# Editing a minibinder against phosphoribosyl-AMP cyclohydrolase

The target was phosphoribosyl-AMP cyclohydrolase.

Target sequence: MEKLQLDELDFSKHNGLIPVVALSSETGEVLMQAYANLEALKLTQSSGYAHYWSRSRGKLWKKGETSGNLQKIEKILVDCDADALVYQVLQKGPVCHTGEGSCFYRELVKDLT

Starting binder: QSRRERIEMMIDRNIYRVKLVFQEIDRLEEQIRRGEGGSPEEQRRRIRELERELERLFGIINYLIELRDQ

The predicted pose of the binder on its target:
């Protein structure tokens, strides 16, 4: 599989941010979607644990820092345009602040009836 | 060197410190898992100290990013 360096990522489309989907390495389930800047990615690579950038708070955060529900990085996948990422993670405990195993626990209706 | 470049060097220095702290945490957790390196209670206490250091480093890094982006 082709390997990319951090400087090959395209941060230009979201003002220095790149969208990230976290995927369970154990179940294949989509867990959450968030954003990372360059520093969050450097911290993720350095620690082996998922770090993100909070757009609303304007700061870096380590997933699970307060709860203990950490995301250990198994692999980081890069899309074909190098402008989106998948964190394949070993998830400890619940993902969502609501206590759910995934932040995607609600379904938009398919049908307008 | 410009002000921005000096701040970026400080950010990178602190990210490097974070790397070292996580490496030490990983080493201690492996020792506990293998039953090596002495008392698990002392090893867990050391891990908690390192976790407090991480919190301090994250605060510094976030402050420096804010300062850079002014």

All structures and binding outcomes here were computed, not measured.

## Pro40 to Val, Phe58 to Tyr, Gly59 to Asp

With Pro40 to Val, Phe58 to Tyr and Gly59 to Asp, the design was expected to be a much stronger binder than the start and became the reference. The starting binder could not be placed reliably on the target. Now Tyr58, on the second helix, lay against target Leu43, His51, Lys62 and Glu65 and hydrogen-bonded to His51. Val40 and Asp59 made no lasting contact, but replacing proline and glycine may have steadied that helix, so the credit cannot be divided.

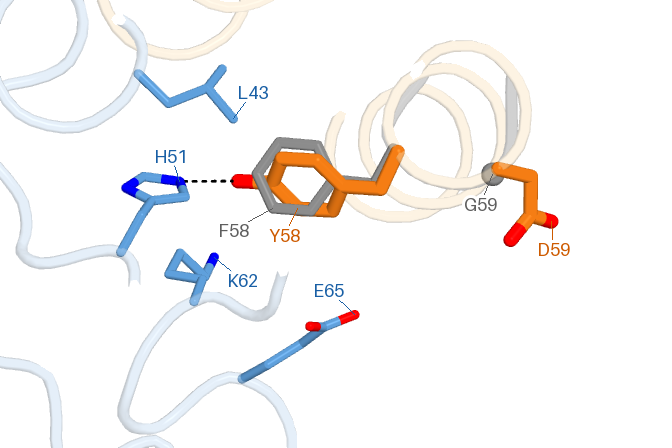
Phe58 to Tyr and Gly59 to Asp, with old side chains gray, new ones orange, and target Leu43, His51, Lys62 and Glu65 blue. These views use one predicted model apiece and draw its polar contacts as dashes; the discussion ignores those that don't recur across predictions.

## Phe22 to Tyr, Asn62 to His, Arg68 to Gln

Phe22 to Tyr, Asn62 to His and Arg68 to Gln together decreased predicted affinity sharply. On the first helix, Tyr22 stayed against target Ser47 and Tyr49 and hydrogen-bonded to Lys62. The binder's His62 lost asparagine's hold on target Leu60, bonding to the Gly58 backbone instead. Neutral Gln68 could not keep arginine's salt bridge with target Glu39, one plausible cost among several.

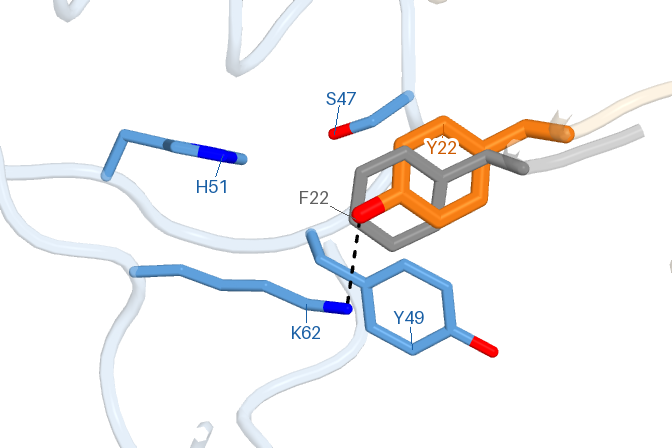
Phe22 to Tyr, with target Ser47, Tyr49, His51 and Lys62.

## Tyr58 to Trp, Asn62 to Thr

Changing Tyr58 to Trp and Asn62 to Thr gave a far poorer predicted binder, with no dependable pose. Tryptophan lacks the hydroxyl available to bond with target His51, and threonine may be too short to reach the target's Leu60 backbone as asparagine had.

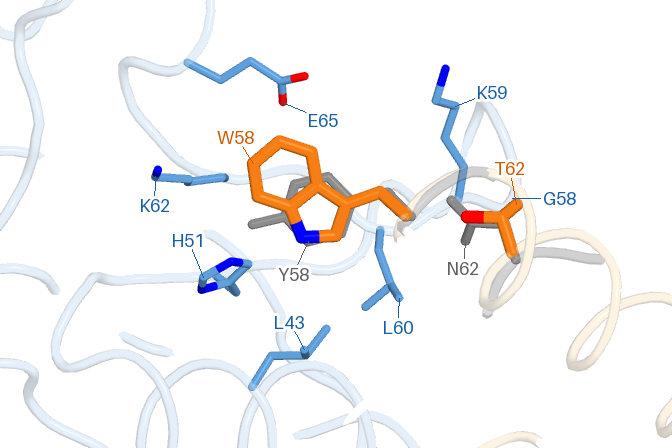
Tyr58 to Trp and Asn62 to Thr, with target residues including His51, Lys59, Leu60 and Lys62.

## Asp12 to Met, Lys19 to Ala, Leu54 to Tyr

The design carrying Asp12 to Met, Lys19 to Ala and Leu54 to Tyr came out far behind in the prediction. Met12 touched target Lys42 but could not form aspartate's salt bridge, while Ala19 still met target Ser46. Tyr54 turned a glancing contact with target Lys62 into packing and a hydrogen bond. Nearby, the binder's Tyr58 shifted toward target Leu60 and Trp61 and lost its bond to His51. The new contacts apparently did not repay the lost ones.

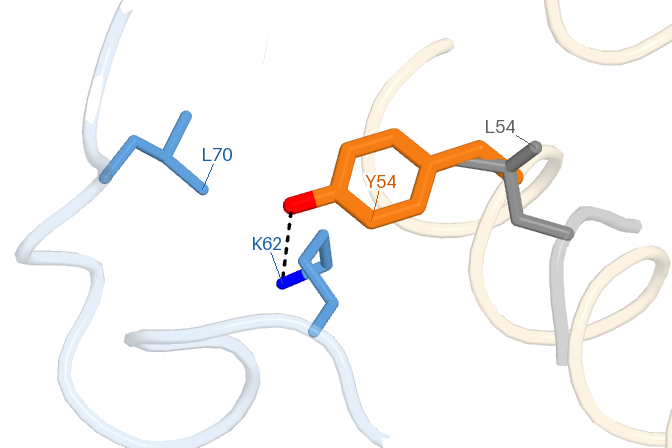
Leu54 to Tyr, with target Lys62 and Leu70.

## Ile11 to Leu, Asp12 to Thr

The pairing of Ile11 to Leu with Asp12 to Thr was computed to be unfavorable. Position 11 only grazed target Glu39 either way, but Thr12 gave up the salt bridge to target Lys42. The binder's Glu8 also came near the like-charged Glu39, and packing on target Leu43 and Leu60 thinned. Poorer charge matching was a likely contributor.

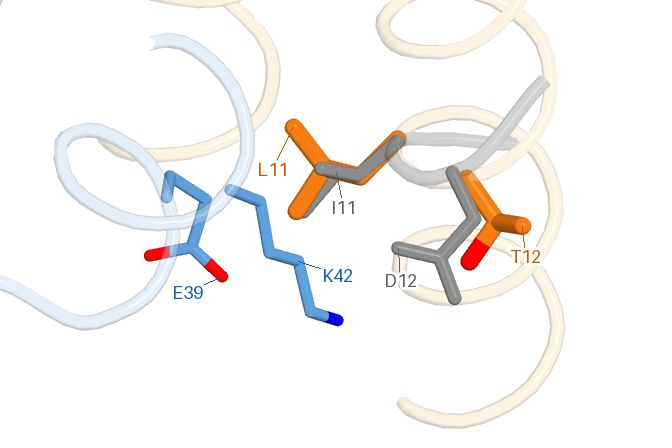
Ile11 to Leu and Asp12 to Thr, with target Glu39 and Lys42.

## Gln43 to Lys, Glu66 to Arg

After Gln43 to Lys and Glu66 to Arg, predicted affinity increased, and this design became the reference. Position 43 of the binder stayed off the target, and Arg66 merely brushed target Gly58, where glutamate had made no regular contact. Both edits made the second helix more positive, but the contacts did little to explain the gain.

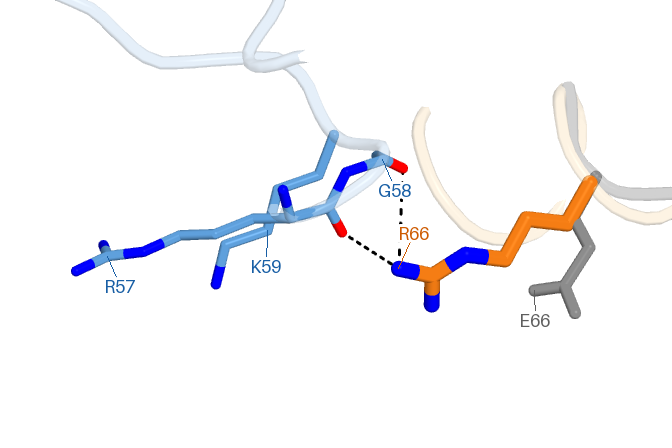
Glu66 to Arg, with target Arg57, Gly58 and Lys59.

## Lys19 to Tyr, Phe22 to Tyr

With Lys19 to Tyr and Phe22 to Tyr, the design was expected to be a weaker binder. Tyr19 rested on target Ser46, as lysine had. Tyr22 again bonded to target Lys62 but lost phenylalanine's contact with His51. The binder's Asp26 lost its hydrogen bond to target Tyr49, and its Ile61 and Ile65 left target Leu60. Accommodating the hydroxyl may have nudged both helices, although Tyr19 could also have contributed.

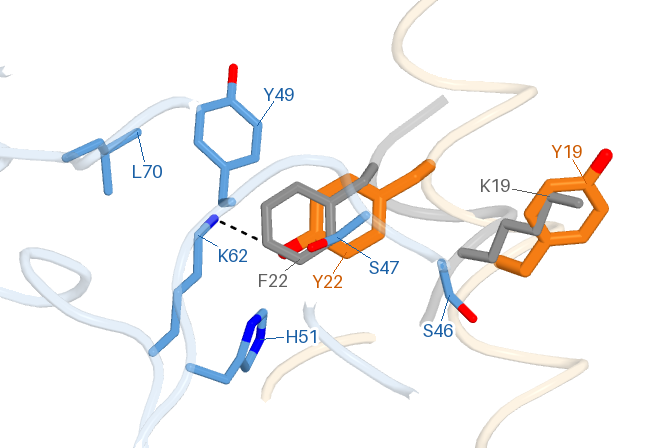
Lys19 to Tyr and Phe22 to Tyr, with target residues including Ser46, Ser47, Tyr49 and Lys62.

## Ile15 to Trp, Asp26 to Gln, Asn62 to Glu

Ile15 to Trp, Asp26 to Gln and Asn62 to Glu left the design far behind in the prediction, its placement uncertain. Ile15 had fitted against target Lys42 and Leu43, where tryptophan may be too bulky. Asp26 had bonded to target Tyr49, and Asn62 to the target's Leu60 backbone. Glutamate cannot donate a hydrogen bond as asparagine can, so any of these edits could have mattered.

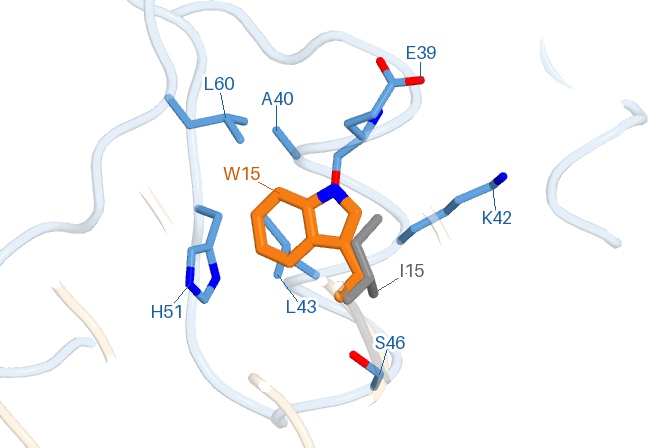
Ile15 to Trp, laid onto the earlier design's pose, with target residues including Lys42, Leu43 and Ser46.

## Tyr58 to Trp, Ile61 to Trp, Asn62 to Gln

Combining Tyr58 to Trp, Ile61 to Trp and Asn62 to Gln was computed to be strongly unfavorable, and no trustworthy complex emerged. The original residues had covered the target's His51 and Leu60. Enlarging them all within about one helical turn probably crowded this patch.

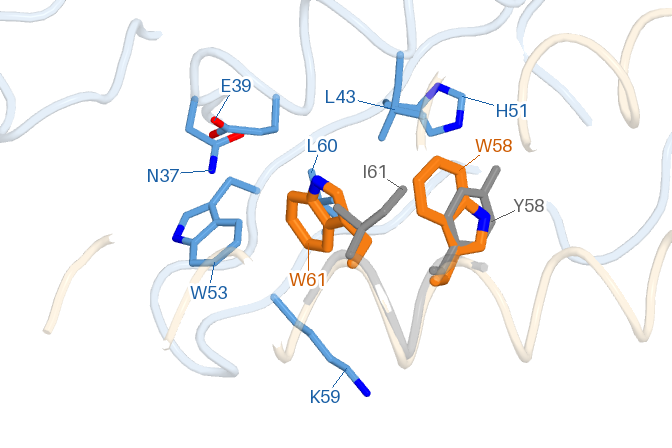
Tyr58 to Trp and Ile61 to Trp, laid onto the earlier design's pose, with target residues including Leu43, His51, Trp53 and Leu60.

## Lys19 to Tyr, Lys43 to Gln

Lys19 to Tyr, together with the reversion of Lys43 to Gln, produced a much poorer predicted binder that could not be docked with confidence. Lys19 had touched target Ser46, and Lys43 had no regular partner. Tyr19 and Gln43 had each appeared in designs that kept a pose, so the contacts left this large drop unexplained.

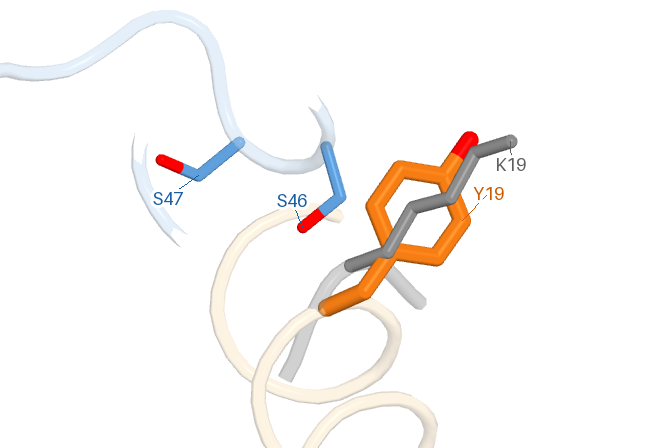
Lys19 to Tyr, with target Ser46 and Ser47.

## Gln1 to Met, Ile25 to Phe, Ile65 to Val

The design with Gln1 to Met, Ile25 to Phe and Ile65 to Val came out ahead in the prediction and became the reference. Met1, in the terminal loop, stayed clear of the target. Ile25 had only skimmed target Ser67, whereas the broader Phe25 ring reached Tyr49, Thr66 and Leu70. The smaller Val65 kept target Glu39 and Trp53 but released Leu60.

Elsewhere, the binder's Ile47 gained packing and a backbone hydrogen bond with target Thr66, and its Glu51 formed a salt bridge with target Lys62, while Tyr58 left target Leu43. A closer fit around Thr66 plausibly explained the gain, though no edit was tested alone.

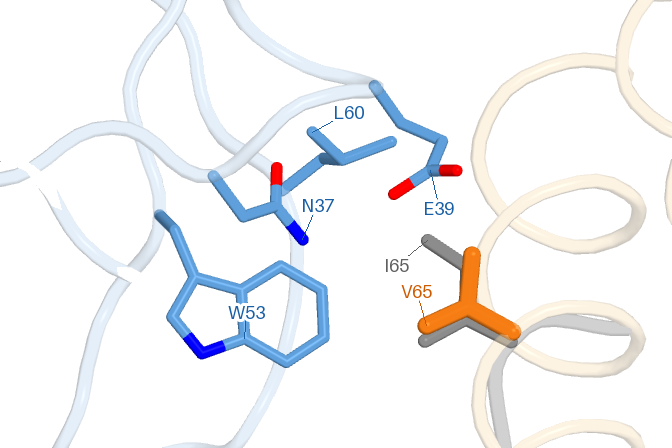
Ile65 to Val, with target Asn37, Glu39, Trp53 and Leu60.

## Lys19 to Tyr, Val65 to Ile, Arg68 to Leu

With Lys19 to Tyr, Val65 to Ile and Arg68 to Leu, predicted affinity decreased steeply. Tyr19 still met target Ser46 and Ile65 regained target Leu60, but Leu68 forfeited the salt bridge to target Glu39. Farther along the interface, the binder's Phe25 left target Tyr49 and Leu70, and its Ile47 lost the bond to target Thr66. Since Ile65 had served in earlier references, the missing charge pair was a likelier cause, though not an isolated one.

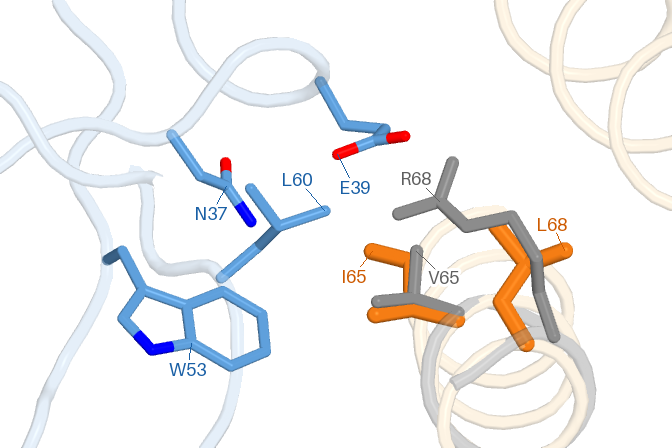
Val65 to Ile and Arg68 to Leu, with target Asn37, Glu39, Trp53 and Leu60.

## Glu51 to Asp, Tyr58 to His

Shortening Glu51 to Asp and Tyr58 to His was computed to be highly unfavorable. Glu51, despite lying near the like-charged target Glu65, had paired with target Lys62 and hydrogen-bonded to Thr66 and its backbone. Asp51 kept only the salt bridge, and the binder's Ile47 also left Thr66. His58 retained the bond to target His51 but no longer stacked against it. Similar chemistry with less reach seemed insufficient.

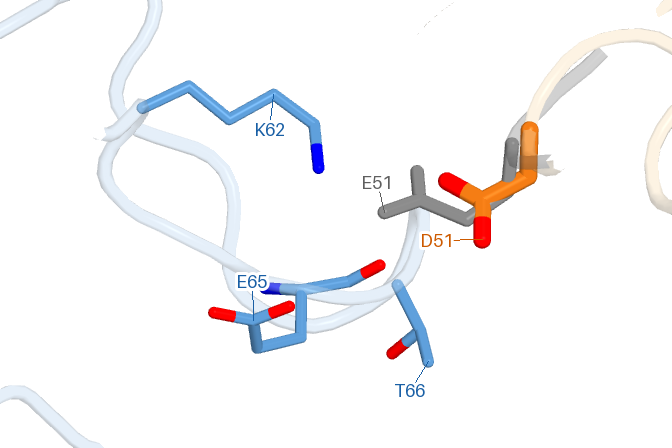
Glu51 to Asp, with target Lys62, Glu65 and Thr66.

## Asp12 to Tyr, Phe22 to Tyr, Tyr58 to Trp

The design bearing Asp12 to Tyr, Phe22 to Tyr and Tyr58 to Trp was expected to be a far weaker binder and had no credible pose. It removed the charge that paired with target Lys42 and enlarged both rings that had met target His51 and Lys62. Either disturbance could have unseated the binder.

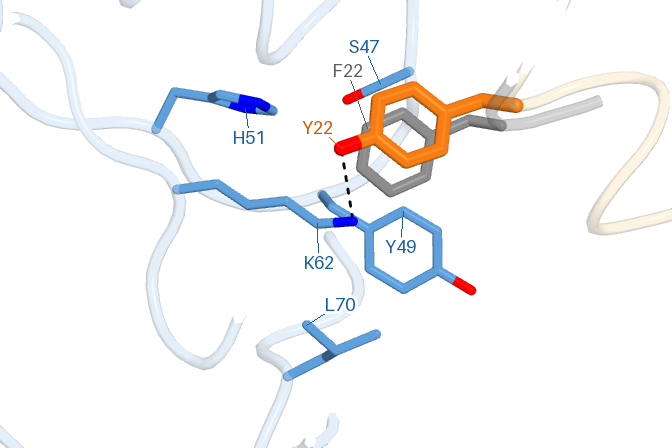
Phe22 to Tyr, with target Ser47, Tyr49, His51, Lys62 and Leu70.

## Ile47 to His, Tyr58 to Asp

Ile47 to His with Tyr58 to Asp made a much poorer predicted binder, whose position was unresolved. Ile47 had offered target Thr66 a nonpolar surface as well as a backbone bond. Aspartate, short and charged, probably could not replace the tyrosine ring against target His51 and Lys62.

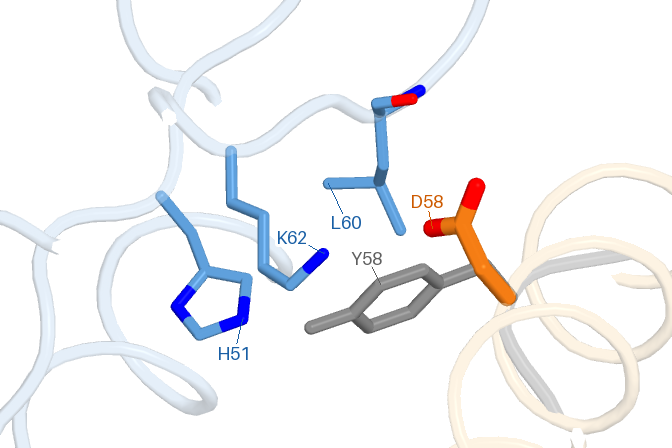
Tyr58 to Asp, laid onto the earlier design's pose, with target His51, Leu60 and Lys62.

## Ile11 to Gln, Phe25 to His, Glu51 to Gln

Ile11 to Gln, Phe25 to His and Glu51 to Gln put the design far behind in the prediction. Gln11 made fuller contact with target Glu39, but the smaller, polar His25 and the uncharged Gln51 both disengaged, and the binder's Ile47 left target Thr66. New contacts from the binder's Ile61 to target Glu39 and Leu43 apparently could not offset losing this end of the interface.

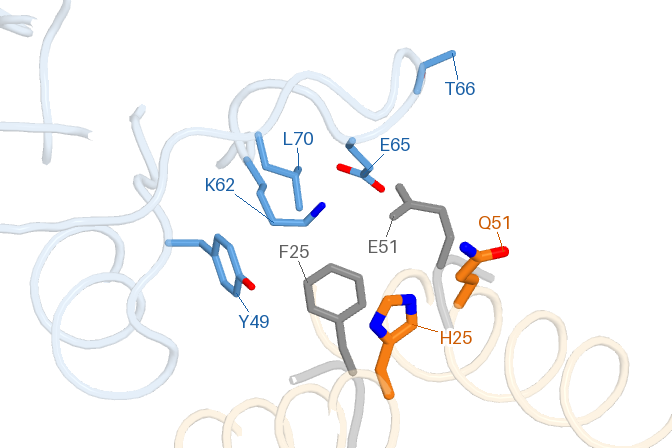
Glu51 to Gln and Phe25 to His, with target Tyr49, Lys62, Glu65, Thr66 and Leu70.

## Asp26 to Glu, Glu29 to Tyr, Glu51 to Gln

Following Asp26 to Glu, Glu29 to Tyr and Glu51 to Gln, predicted affinity decreased greatly. Glu26 kept the hydrogen bond to target Tyr49 but not the packing, and Tyr29 lost a marginal contact with target Thr66. Gln51 again found no partner, and the binder's unedited Phe25 came away from target Tyr49, Thr66 and Leu70. This suggested that Glu51 helped hold the neighboring contacts in place.

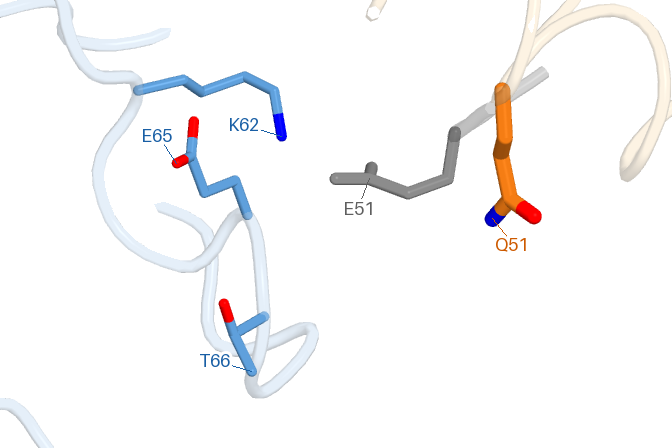
Glu51 to Gln, with target Lys62, Glu65 and Thr66.

## Phe25 to Tyr, Glu51 to Arg

With Phe25 to Tyr and Glu51 to Arg, the design was expected to be a much weaker binder. Tyr25 kept only target Leu70. Arg51 formed no lasting contact, even with acidic target Glu65 available, perhaps because target Lys62 repelled it. The binder's Ile47 again lost target Thr66.

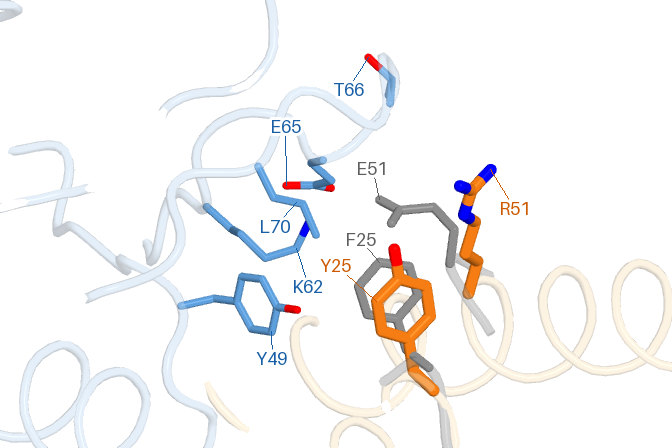
Glu51 to Arg and Phe25 to Tyr, with target Tyr49, Lys62, Glu65, Thr66 and Leu70.

## The final design and what the target wants

The best design overall carried Gln1 to Met, Ile25 to Phe, Pro40 to Val, Gln43 to Lys, Phe58 to Tyr, Gly59 to Asp, Ile65 to Val and Glu66 to Arg. It was a far better predicted binder than the start, with a confidently modelled interface.

Final binder: MSRRERIEMMIDRNIYRVKLVFQEFDRLEEQIRRGEGGSVEEKRRRIRELERELERLYDIINYLVRLRDQ

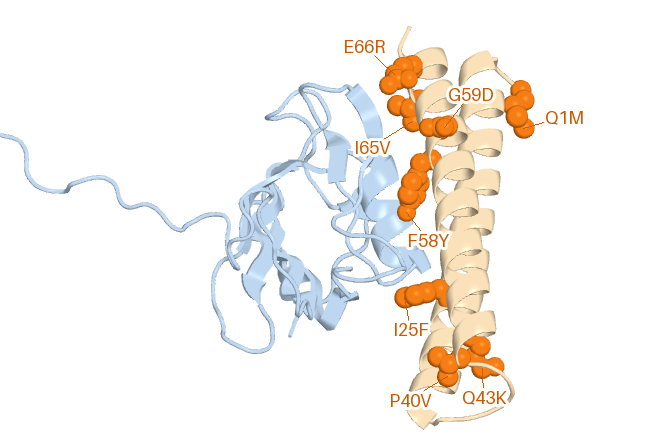
The whole final complex, with the target pale blue, the binder pale orange, and side chains that differ from the start as orange spheres.

The predictions favored an aromatic center on the binder: Phe22 against target Ser47, Tyr49, His51 and Lys62, Phe25 against target Tyr49, Thr66 and Leu70, and Tyr58 bonded to target His51. Modest aliphatic side chains surrounded it, with Ile15 and Val18 on target Leu43, Ile47 on target Thr66, Ile61 on target Leu60 and Val65 on target Trp53.

They also favored matched charges: the binder's Asp12 for target Lys42, its Arg68 for target Glu39, and its Glu51 for target Lys62, with enough length to bond to Thr66 too. The binder's Asp26 bonded to target Tyr49, and its Asn62 and Arg66 to the target backbone at Leu60 and Gly58, respectively.

Because edits always came in groups, the warnings are patterns rather than proofs. The predictions argued against removing those charges, shortening Glu51, replacing Asn62 or Tyr58, putting tyrosine at binder positions 19, 22 or 25, and crowding the interface with tryptophan.